Client: A phenylalanine sits on a helix of my target, surrounded by three hydrophobic side chains from a nanobody. The target is NblA, a phycobilisome degradation protein from cyanobacteria.

Its sequence is: MLIREIVQQALKTRYLTREAEDQLRQLLRSKYDSQDLQAFMNLQNAVMEGQVQQESRPFLDNLLILRDDKLSCI

The starting nanobody is: EVQLVESGGGVVQPGGSLRLSCAASGFSVSDSLLYWYRQAAGIERELIASITPRDATNYVDSVKGRFTISRDNSENTMYLQMNSLRAEDTGLYYCAATDLRAPDIFEKYWGQGTLVTVSS

Computed backbone of the complex, before any changes:
Amino acid sequence: MLIREIVQQALKTRYLTREAEDQLRQLLRSKYDSQDLQAFMNLQNAVMEGQVQQESRPFLDNLLILRDDKLSCI
Amino acid sequence: EVQLVESGGGVVQPGGSLRLSCAASGFSVSDSLLYWYRQAAGIERELIASITPRDATNYVDSVKGRFTISRDNSENTMYLQMNSLRAEDTGLYYCAATDLRAPDIFEKYWGQGTLVTVSS
Repeated sequence: MLIREIVQQALKTRYLTREAEDQLRQLLRSKYDSQDLQAFMNLQNAVMEGQVQQESRPFLDNLLILRDDKLSCI
Repeated sequence: EVQLVESGGGVVQPGGSLRLSCAASGFSVSDSLLYWYRQAAGIERELIASITPRDATNYVDSVKGRFTISRDNSENTMYLQMNSLRAEDTGLYYCAATDLRAPDIFEKYWGQGTLVTVSS
């Protein structure tokens, strides 16, 4: 499966599964063209802007709580 | 703590060369997506070069054949070799990285920038 295909599906459904995230991690280590790189960067922006929800987000938020100054404010 | 520090910027004449360095700490460049961006006055920051853990590179057309991105895993540093510099290459140059071993691959780390001036 190509990076652009994973990205297109995540943008369409507005949801990124742990499985798809793991696939992206593996694919990003290998050779891919500028279209796939642009697709990944588009997904980075969409996740950062809240347009795509990560299945892993609750786990990542818990990691930030354990190690981040955010706990000191709550 | 993750940190990226650029160096090597300066003033150079057209046709000249510069080598930019970006020293990384807090993560390994060996398993990271590594990028160089540039920002000219009044223009949005633009990606100009990238390299993967397996040394696959991508460049925008305006720098192909003139610029080379590389990394040295033993020094945890990435580089941009810039040859045949032109006045339009003038701008702030930023390194950036995505650590593929990090819990969140959607986080991108940024350097502070180094200025390159090509005087006409």

Consultant: That is the target's Phe40. Numbering runs sequentially along each chain, with no antibody scheme. All the structures and binding effects we discuss come from computation rather than measurement.

Client: The first candidate has P53A in CDR2 and L100Y in CDR3. Pro53 rests on target Arg29, while Leu100 contacts target Leu28 and Arg29 and bonds through its backbone to Arg25 and Arg29.

Consultant: The modelled interface is about the same. Tyr100 adds hydrogen bonds to the target's Tyr32 and Leu28 backbone, but Ala53 hardly reaches Arg29, and a neighbouring backbone bond disappears. Gains and losses may cancel.

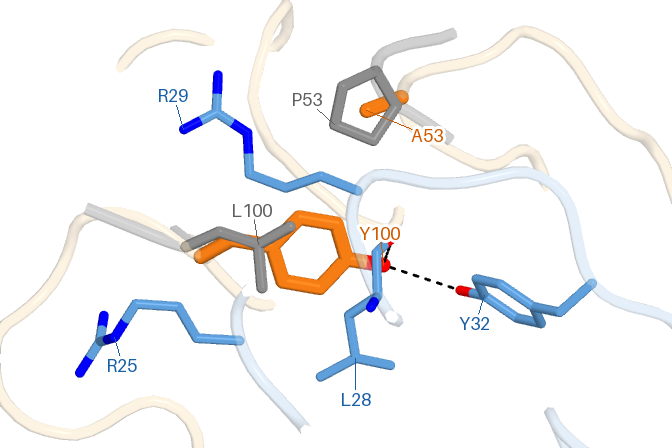
L100Y and P53A near target Arg25, Leu28, Arg29 and Tyr32, with old side chains gray, new ones orange and target residues blue. Each close-up shows one of several predicted models, with close polar atoms joined by dashes; the text goes by what most predictions agree on, which may be fewer bonds.

Client: What about P53Q with F106H? Pro53 touches target Arg29, and Phe106 in CDR3 lies among target Leu16, Glu21, Phe40, Leu43, Gln44, Val47 and Gln54.

Consultant: Neither gain nor loss shows in the modelled interface. Gln53 bonds to the target backbone at Leu28 and Arg29. His106 loses target Phe40 and Gln54 but hydrogen-bonds to Glu21, so a polar ring seems acceptable.

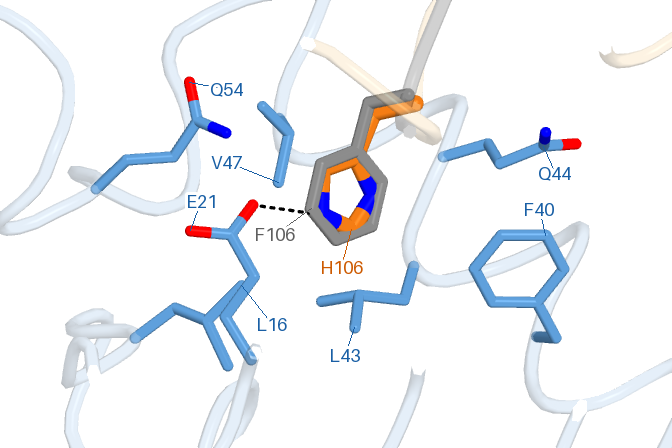
F106H among target Leu16, Glu21, Phe40, Leu43 and Val47.

Client: And R101Y with K108S? These CDR3 residues only graze the target, Arg101 at Arg25 and Arg29, Lys108 at Met41 and Gln44.

Consultant: The modelled interface holds steady. Tyr101 stays peripheral, and Ser108 bonds to target Gln44, perhaps offsetting framework Leu47's lost contact with target Met41.

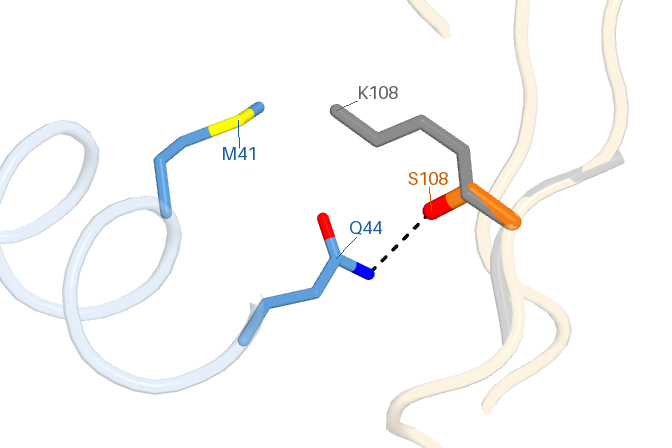
K108S beside target Met41 and Gln44.

Client: F106E alone puts a charge where the ring meets target Phe40, Leu43 and Val47. What happens?

Consultant: There is little net change in the modelled interface. Glu106 gives up most of the packing and approaches the target's like-charged Glu21. A salt bridge to target Arg57 and a hydrogen bond to Gln54 probably compensate.

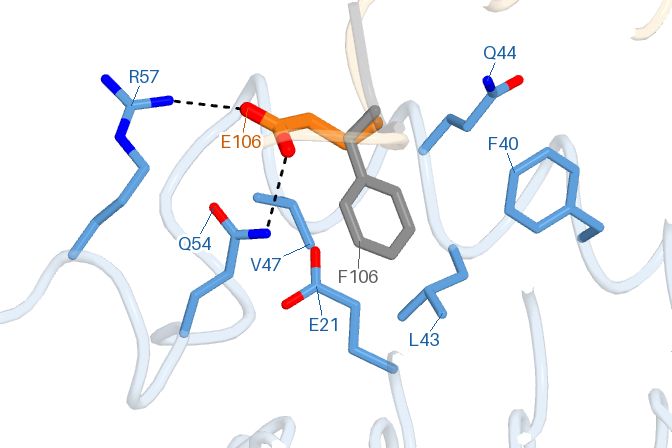
F106E with target Glu21, Val47, Gln54 and Arg57.

Client: Take R54S with R101H. Arg54 in CDR2 lies against target Arg29 and Ser30, sharing a backbone bond with Arg29, while Arg101 makes only glancing contact.

Consultant: The modelled interface stays level. Ser54 loses that bond and packing, and His101 remains marginal, which suggests neither binder arginine is essential.

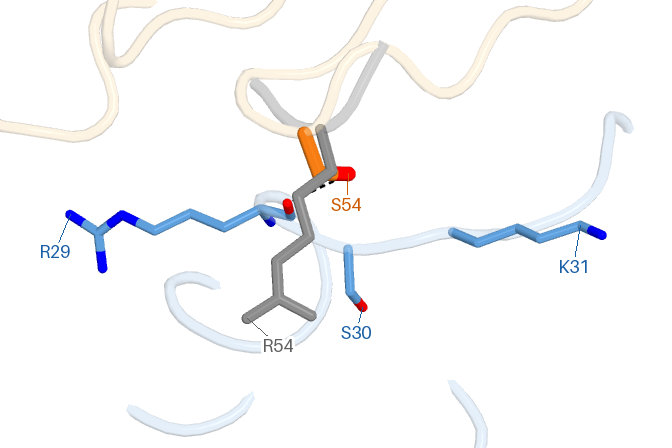
R54S beside target Arg29, Ser30 and Lys31.

Client: R54G removes that same side chain, paired with D104S. In CDR3, Asp104 forms a salt bridge with target Arg57 and touches Leu60.

Consultant: This leaves the modelled interface much as it is. Both new residues scarcely meet the target, while binder Glu107 picks up target Met48. The salt bridge appears dispensable.

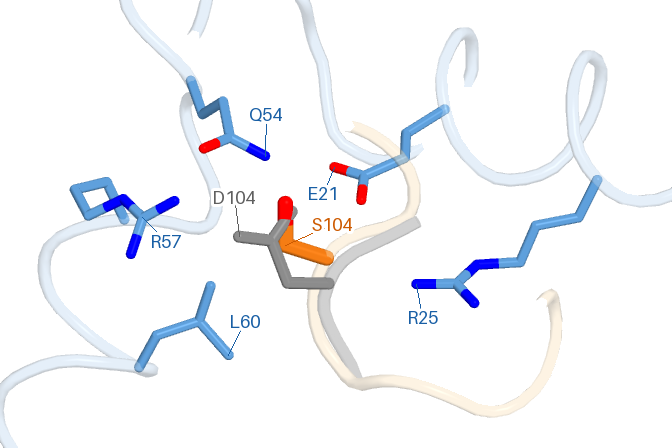
D104S near target Gln54, Arg57 and Leu60.

Client: How about L100D with D104K, changing the leucine on target Leu28 and Arg29 and the aspartate paired with Arg57?

Consultant: The modelled interface deteriorates sharply. Asp100 forms a salt bridge with target Arg29 but loses the packing, Lys104 finds no steady partner, and binder Ala102 loses its backbone bond to target Arg25. Lost hydrophobic contact or a positive charge near Arg57 could be responsible.

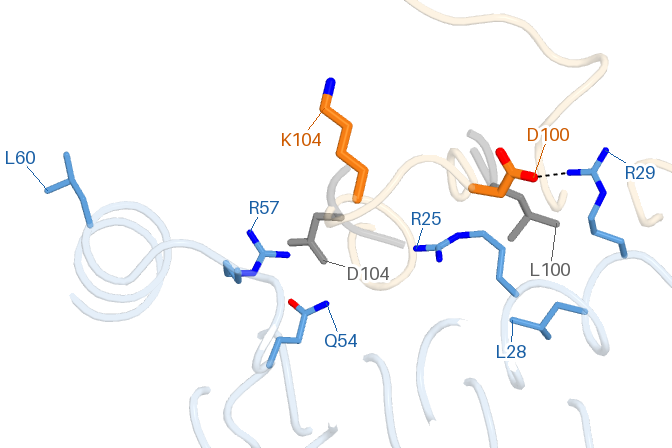
L100D and D104K with target Arg25, Leu28, Arg29 and Arg57.

Client: Next is L33D with F106D. Leu33 in CDR1 covers target Leu28 and Phe40, and Phe106 also meets Phe40.

Consultant: There is a large deterioration in the modelled interface, and the nanobody has no reliable placement from which to read contacts. Burying two carboxylates against a hydrophobic surface is plausibly costly, though neither substitution is isolated.

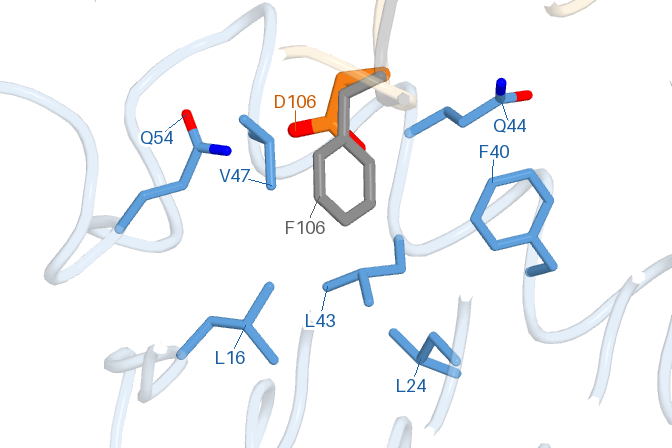
F106D laid onto the earlier design's pose, near target Phe40, Leu43 and Val47.

Client: What does R101S do alone, given that Arg101 just brushes target Arg25 and Arg29?

Consultant: The modelled interface improves, and this candidate becomes the parent sequence. Ser101 also makes little contact, but binder Thr52 gains a bond to the target's Ser30 backbone. Removing positive charge can't be the whole reason, since the tyrosine and histidine candidates bring no gain. The local contacts leave this unexplained.

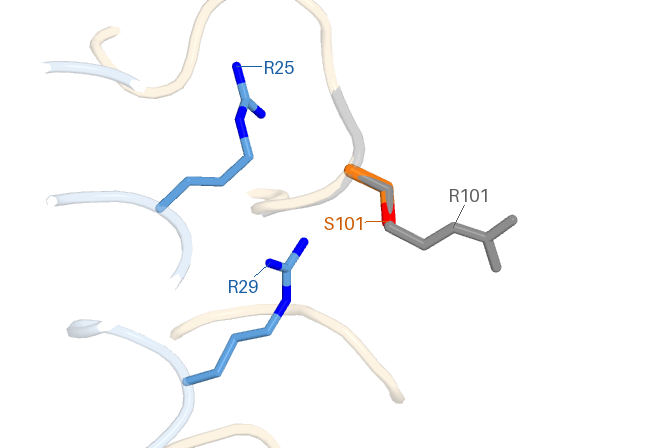
R101S beside target Arg25 and Arg29.

Client: Now P53W with D104W. Pro53 rests on target Arg29. Asp104 here bonds to target Gln54 and Arg57, close to Glu21.

Consultant: The modelled interface deteriorates greatly. Trp53 still meets target Arg29, and Trp104 lies on target Gln54, Ser56 and Arg57. However, binder Asp31 and Thr52 lose contacts with Arg29, and framework Leu47 leaves target Leu37. The added bulk may displace the binder.

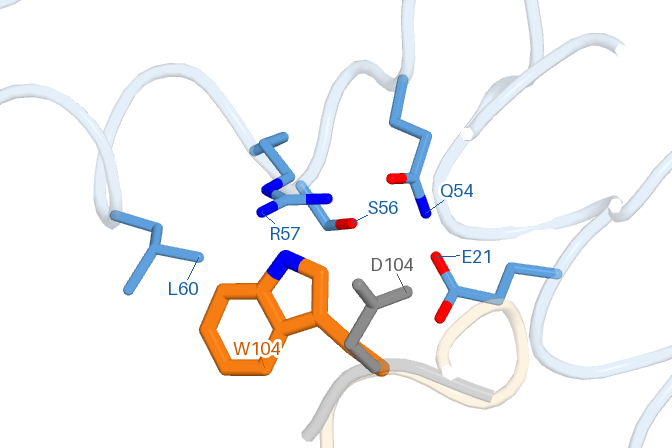
D104W near target Gln54, Ser56 and Arg57.

Client: Consider R54Q with N58L, both in CDR2. Arg54 contacts target Arg29 and Ser30, and Asn58 bonds to the target backbone at Tyr32 and Ser34.

Consultant: These improve the modelled interface, so both enter the parent sequence. Binder Gln54 keeps the arginine's contacts, while Leu58 trades hydrogen bonds for packing across target Tyr32, Asp33, Ser34 and Leu37. That broader coverage may help, though either substitution could contribute.

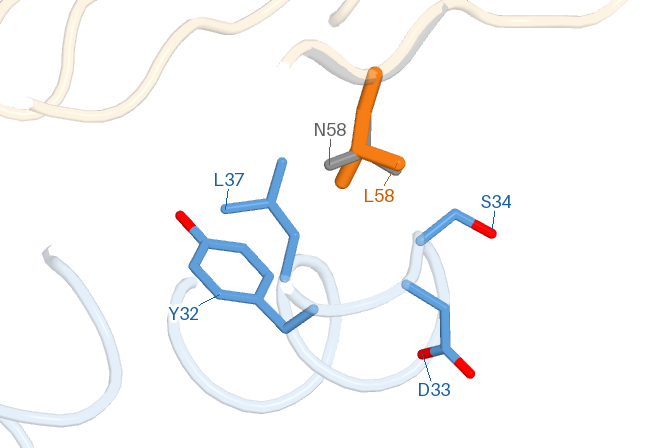
N58L against target Tyr32, Asp33, Ser34 and Leu37.

Client: And L33I with T52N? Leu33 touches target Leu28 and Phe40. Thr52 in CDR2 bonds to the target backbone at Arg29 and Ser30 and leans on Ser30 and Tyr32.

Consultant: The modelled interface improves, and the parent sequence takes both. Ile33 keeps the same partners, and Asn52 bonds to the target backbone at Leu28 and Ser30. Binder Thr98 gains target Phe40, and Ile105's backbone bonds to target Gln44, although some other contacts go. The pair may seat the loops better.

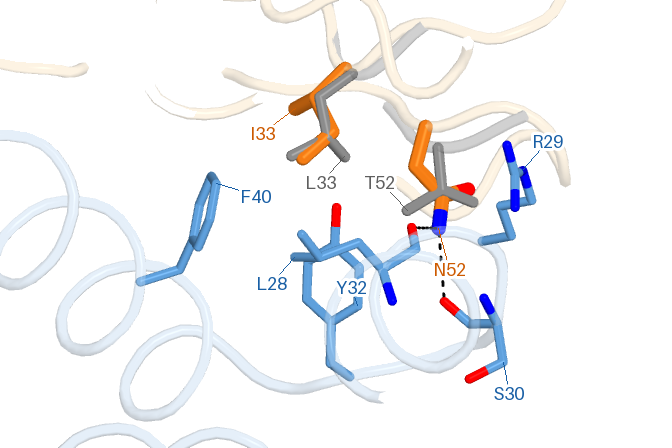
T52N and L33I with target Leu28, Ser30, Tyr32 and Phe40.

Client: What of L58H, where leucine spans target Tyr32, Asp33, Ser34 and Leu37?

Consultant: The modelled interface is comparable, so leucine stays. His58 retains the packing and adds bonds to the target backbone at Tyr32 and Ser34. These may only repay the cost of stripping water from a polar ring.

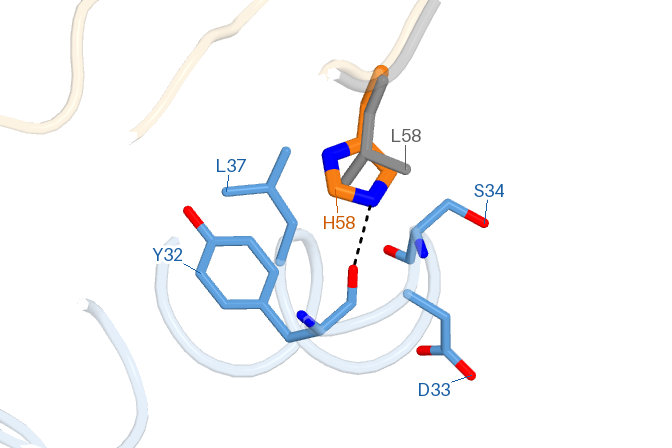
L58H against target Tyr32, Asp33, Ser34 and Leu37.

Client: Try A102P with D104S. Ala102 in CDR3 bonds through its backbone to target Arg25, and Asp104 engages target Gln54, Arg57 and Leu60.

Consultant: The modelled interface barely shifts. Both new residues only skim target Arg25, and binder Pro103 loses its bond there too. Binder Ile105 gains target Leu24, so the loop may adjust to compensate.

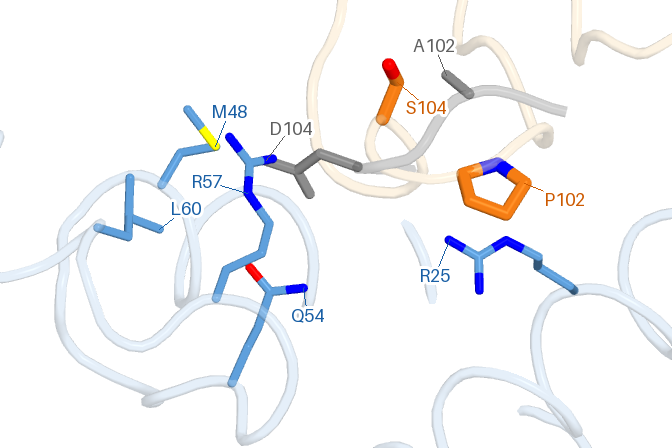
D104S and A102P near target Arg25, Gln54 and Arg57.

Client: Suppose that same D104S comes with I105L. Ile105 touches target Glu21, Arg25 and Phe40, with a backbone bond to Gln44.

Consultant: No real difference emerges in the modelled interface. Ser104 hydrogen-bonds to target Arg57, and Leu105 settles on target Leu24, Arg25, Leu28 and Phe40. It looks like an even exchange of contacts.

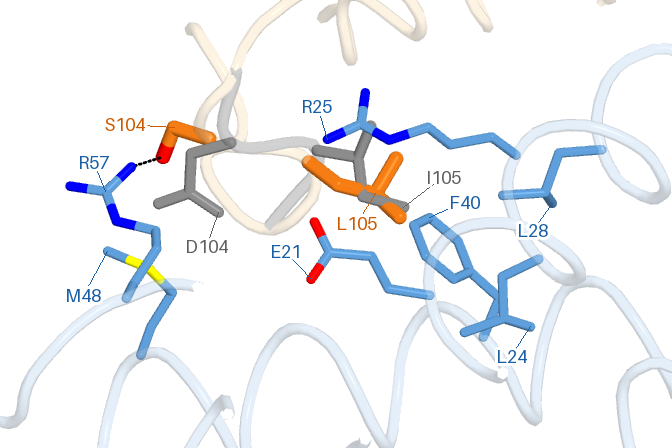
I105L and D104S with target Leu24, Leu28, Phe40 and Arg57.

Client: And I105D, replacing that isoleucine beside target Phe40 with an acid?

Consultant: The modelled interface is essentially unchanged. Asp105 hardly contacts the target, while binder Asp104 gains packing on target Ser56 and Arg57, and Phe106 on target Leu24. Its neighbours may take up the slack.

Before settling on that reading, keep in mind that it concerns one side chain at the edge of a loop.

Client: Then set I105D aside, because I33W with N52W comes before it. Ile33 sits on target Leu28 and Phe40, and Asn52 bonds to the target backbone while touching Tyr32.

Consultant: With that pair the modelled interface deteriorates severely. Trp33 meets target Phe40 and Met41, and Trp52 meets target Leu28, Tyr32 and Leu37 without the backbone bonds. Binder Gln54, Ala56 and Leu58 each lose a contact, suggesting that the rings push CDR2 away.

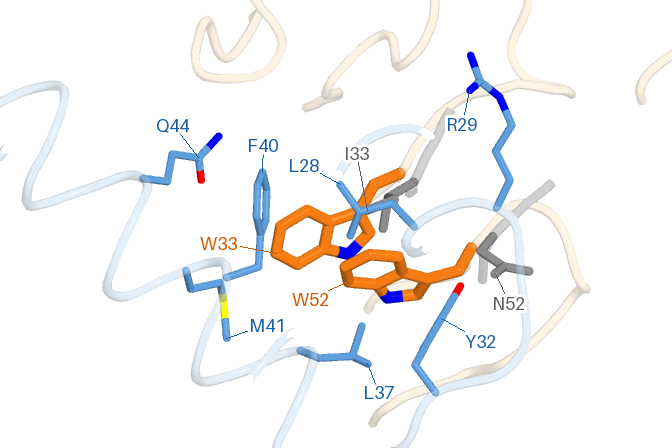
N52W and I33W with target Leu28, Tyr32, Leu37, Phe40 and Met41.

Client: So does I105D, in its turn, alter the parent sequence?

Consultant: No, with the modelled interface level, isoleucine stays. The acid probably avoids burial by staying clear of target Phe40.

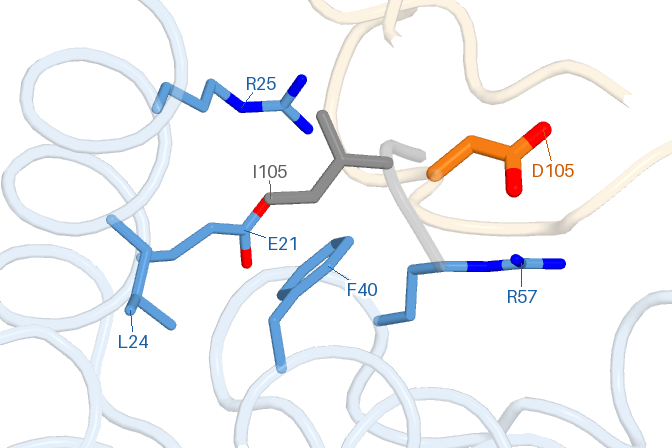
I105D near target Glu21, Arg25, Phe40 and Arg57.

Client: What about D104W alone, replacing the aspartate that engages target Gln54, Arg57 and Leu60?

Consultant: The modelled interface remains on a par with the parent sequence. Trp104 lies against target Gln54 and Arg57, apparently replacing polar bonds with packing. That points to P53W, or the combination, in the earlier pairing, although the parent sequence differs.

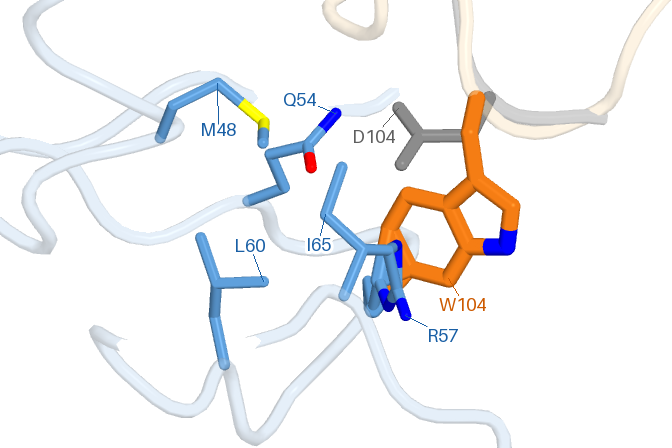
D104W beside target Gln54, Arg57 and Leu60.

Client: Which candidate is best overall?

Consultant: The one carrying L33I, T52N, R54Q, N58L and R101S. Its modelled interface is greatly improved over the start and confidently predicted.

Its sequence is: EVQLVESGGGVVQPGGSLRLSCAASGFSVSDSILYWYRQAAGIERELIASINPQDATLYVDSVKGRFTISRDNSENTMYLQMNSLRAEDTGLYYCAATDLSAPDIFEKYWGQGTLVTVSS

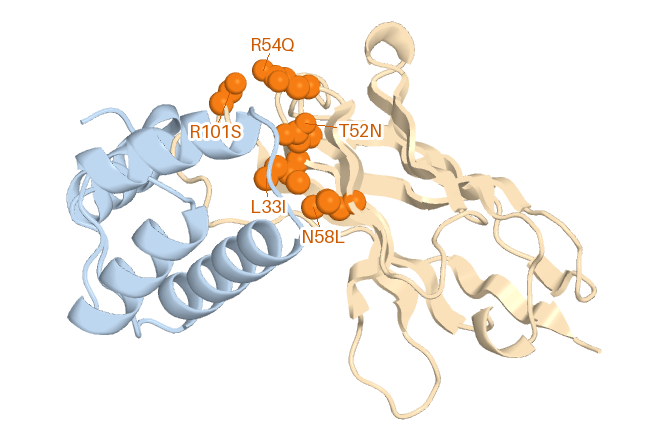
The whole final complex, with the target pale blue, the binder pale orange and side chains that differ from the start as orange spheres.

Client: So what does this target want from a binder?

Consultant: The predictions favor a medium-sized aliphatic residue at binder position 33, covering target Leu28 and Phe40, and leucine or tyrosine at 100, against target Leu28 and Arg29. Along the target loop around Tyr32, they favor a compact hydrogen-bonding residue at 52 and broad packing from leucine or histidine at 58, with glutamine at 54. Serine is preferred at 101. Most of these preferences rest on paired substitutions.

Binder positions 104 to 106 make many contacts yet accept varied chemistry, including acids that find a partner or avoid burial. The combinations to avoid are tryptophans at 33 and 52 or at 53 and 104, aspartates at 33 and 106, and aspartate at 100 with lysine at 104.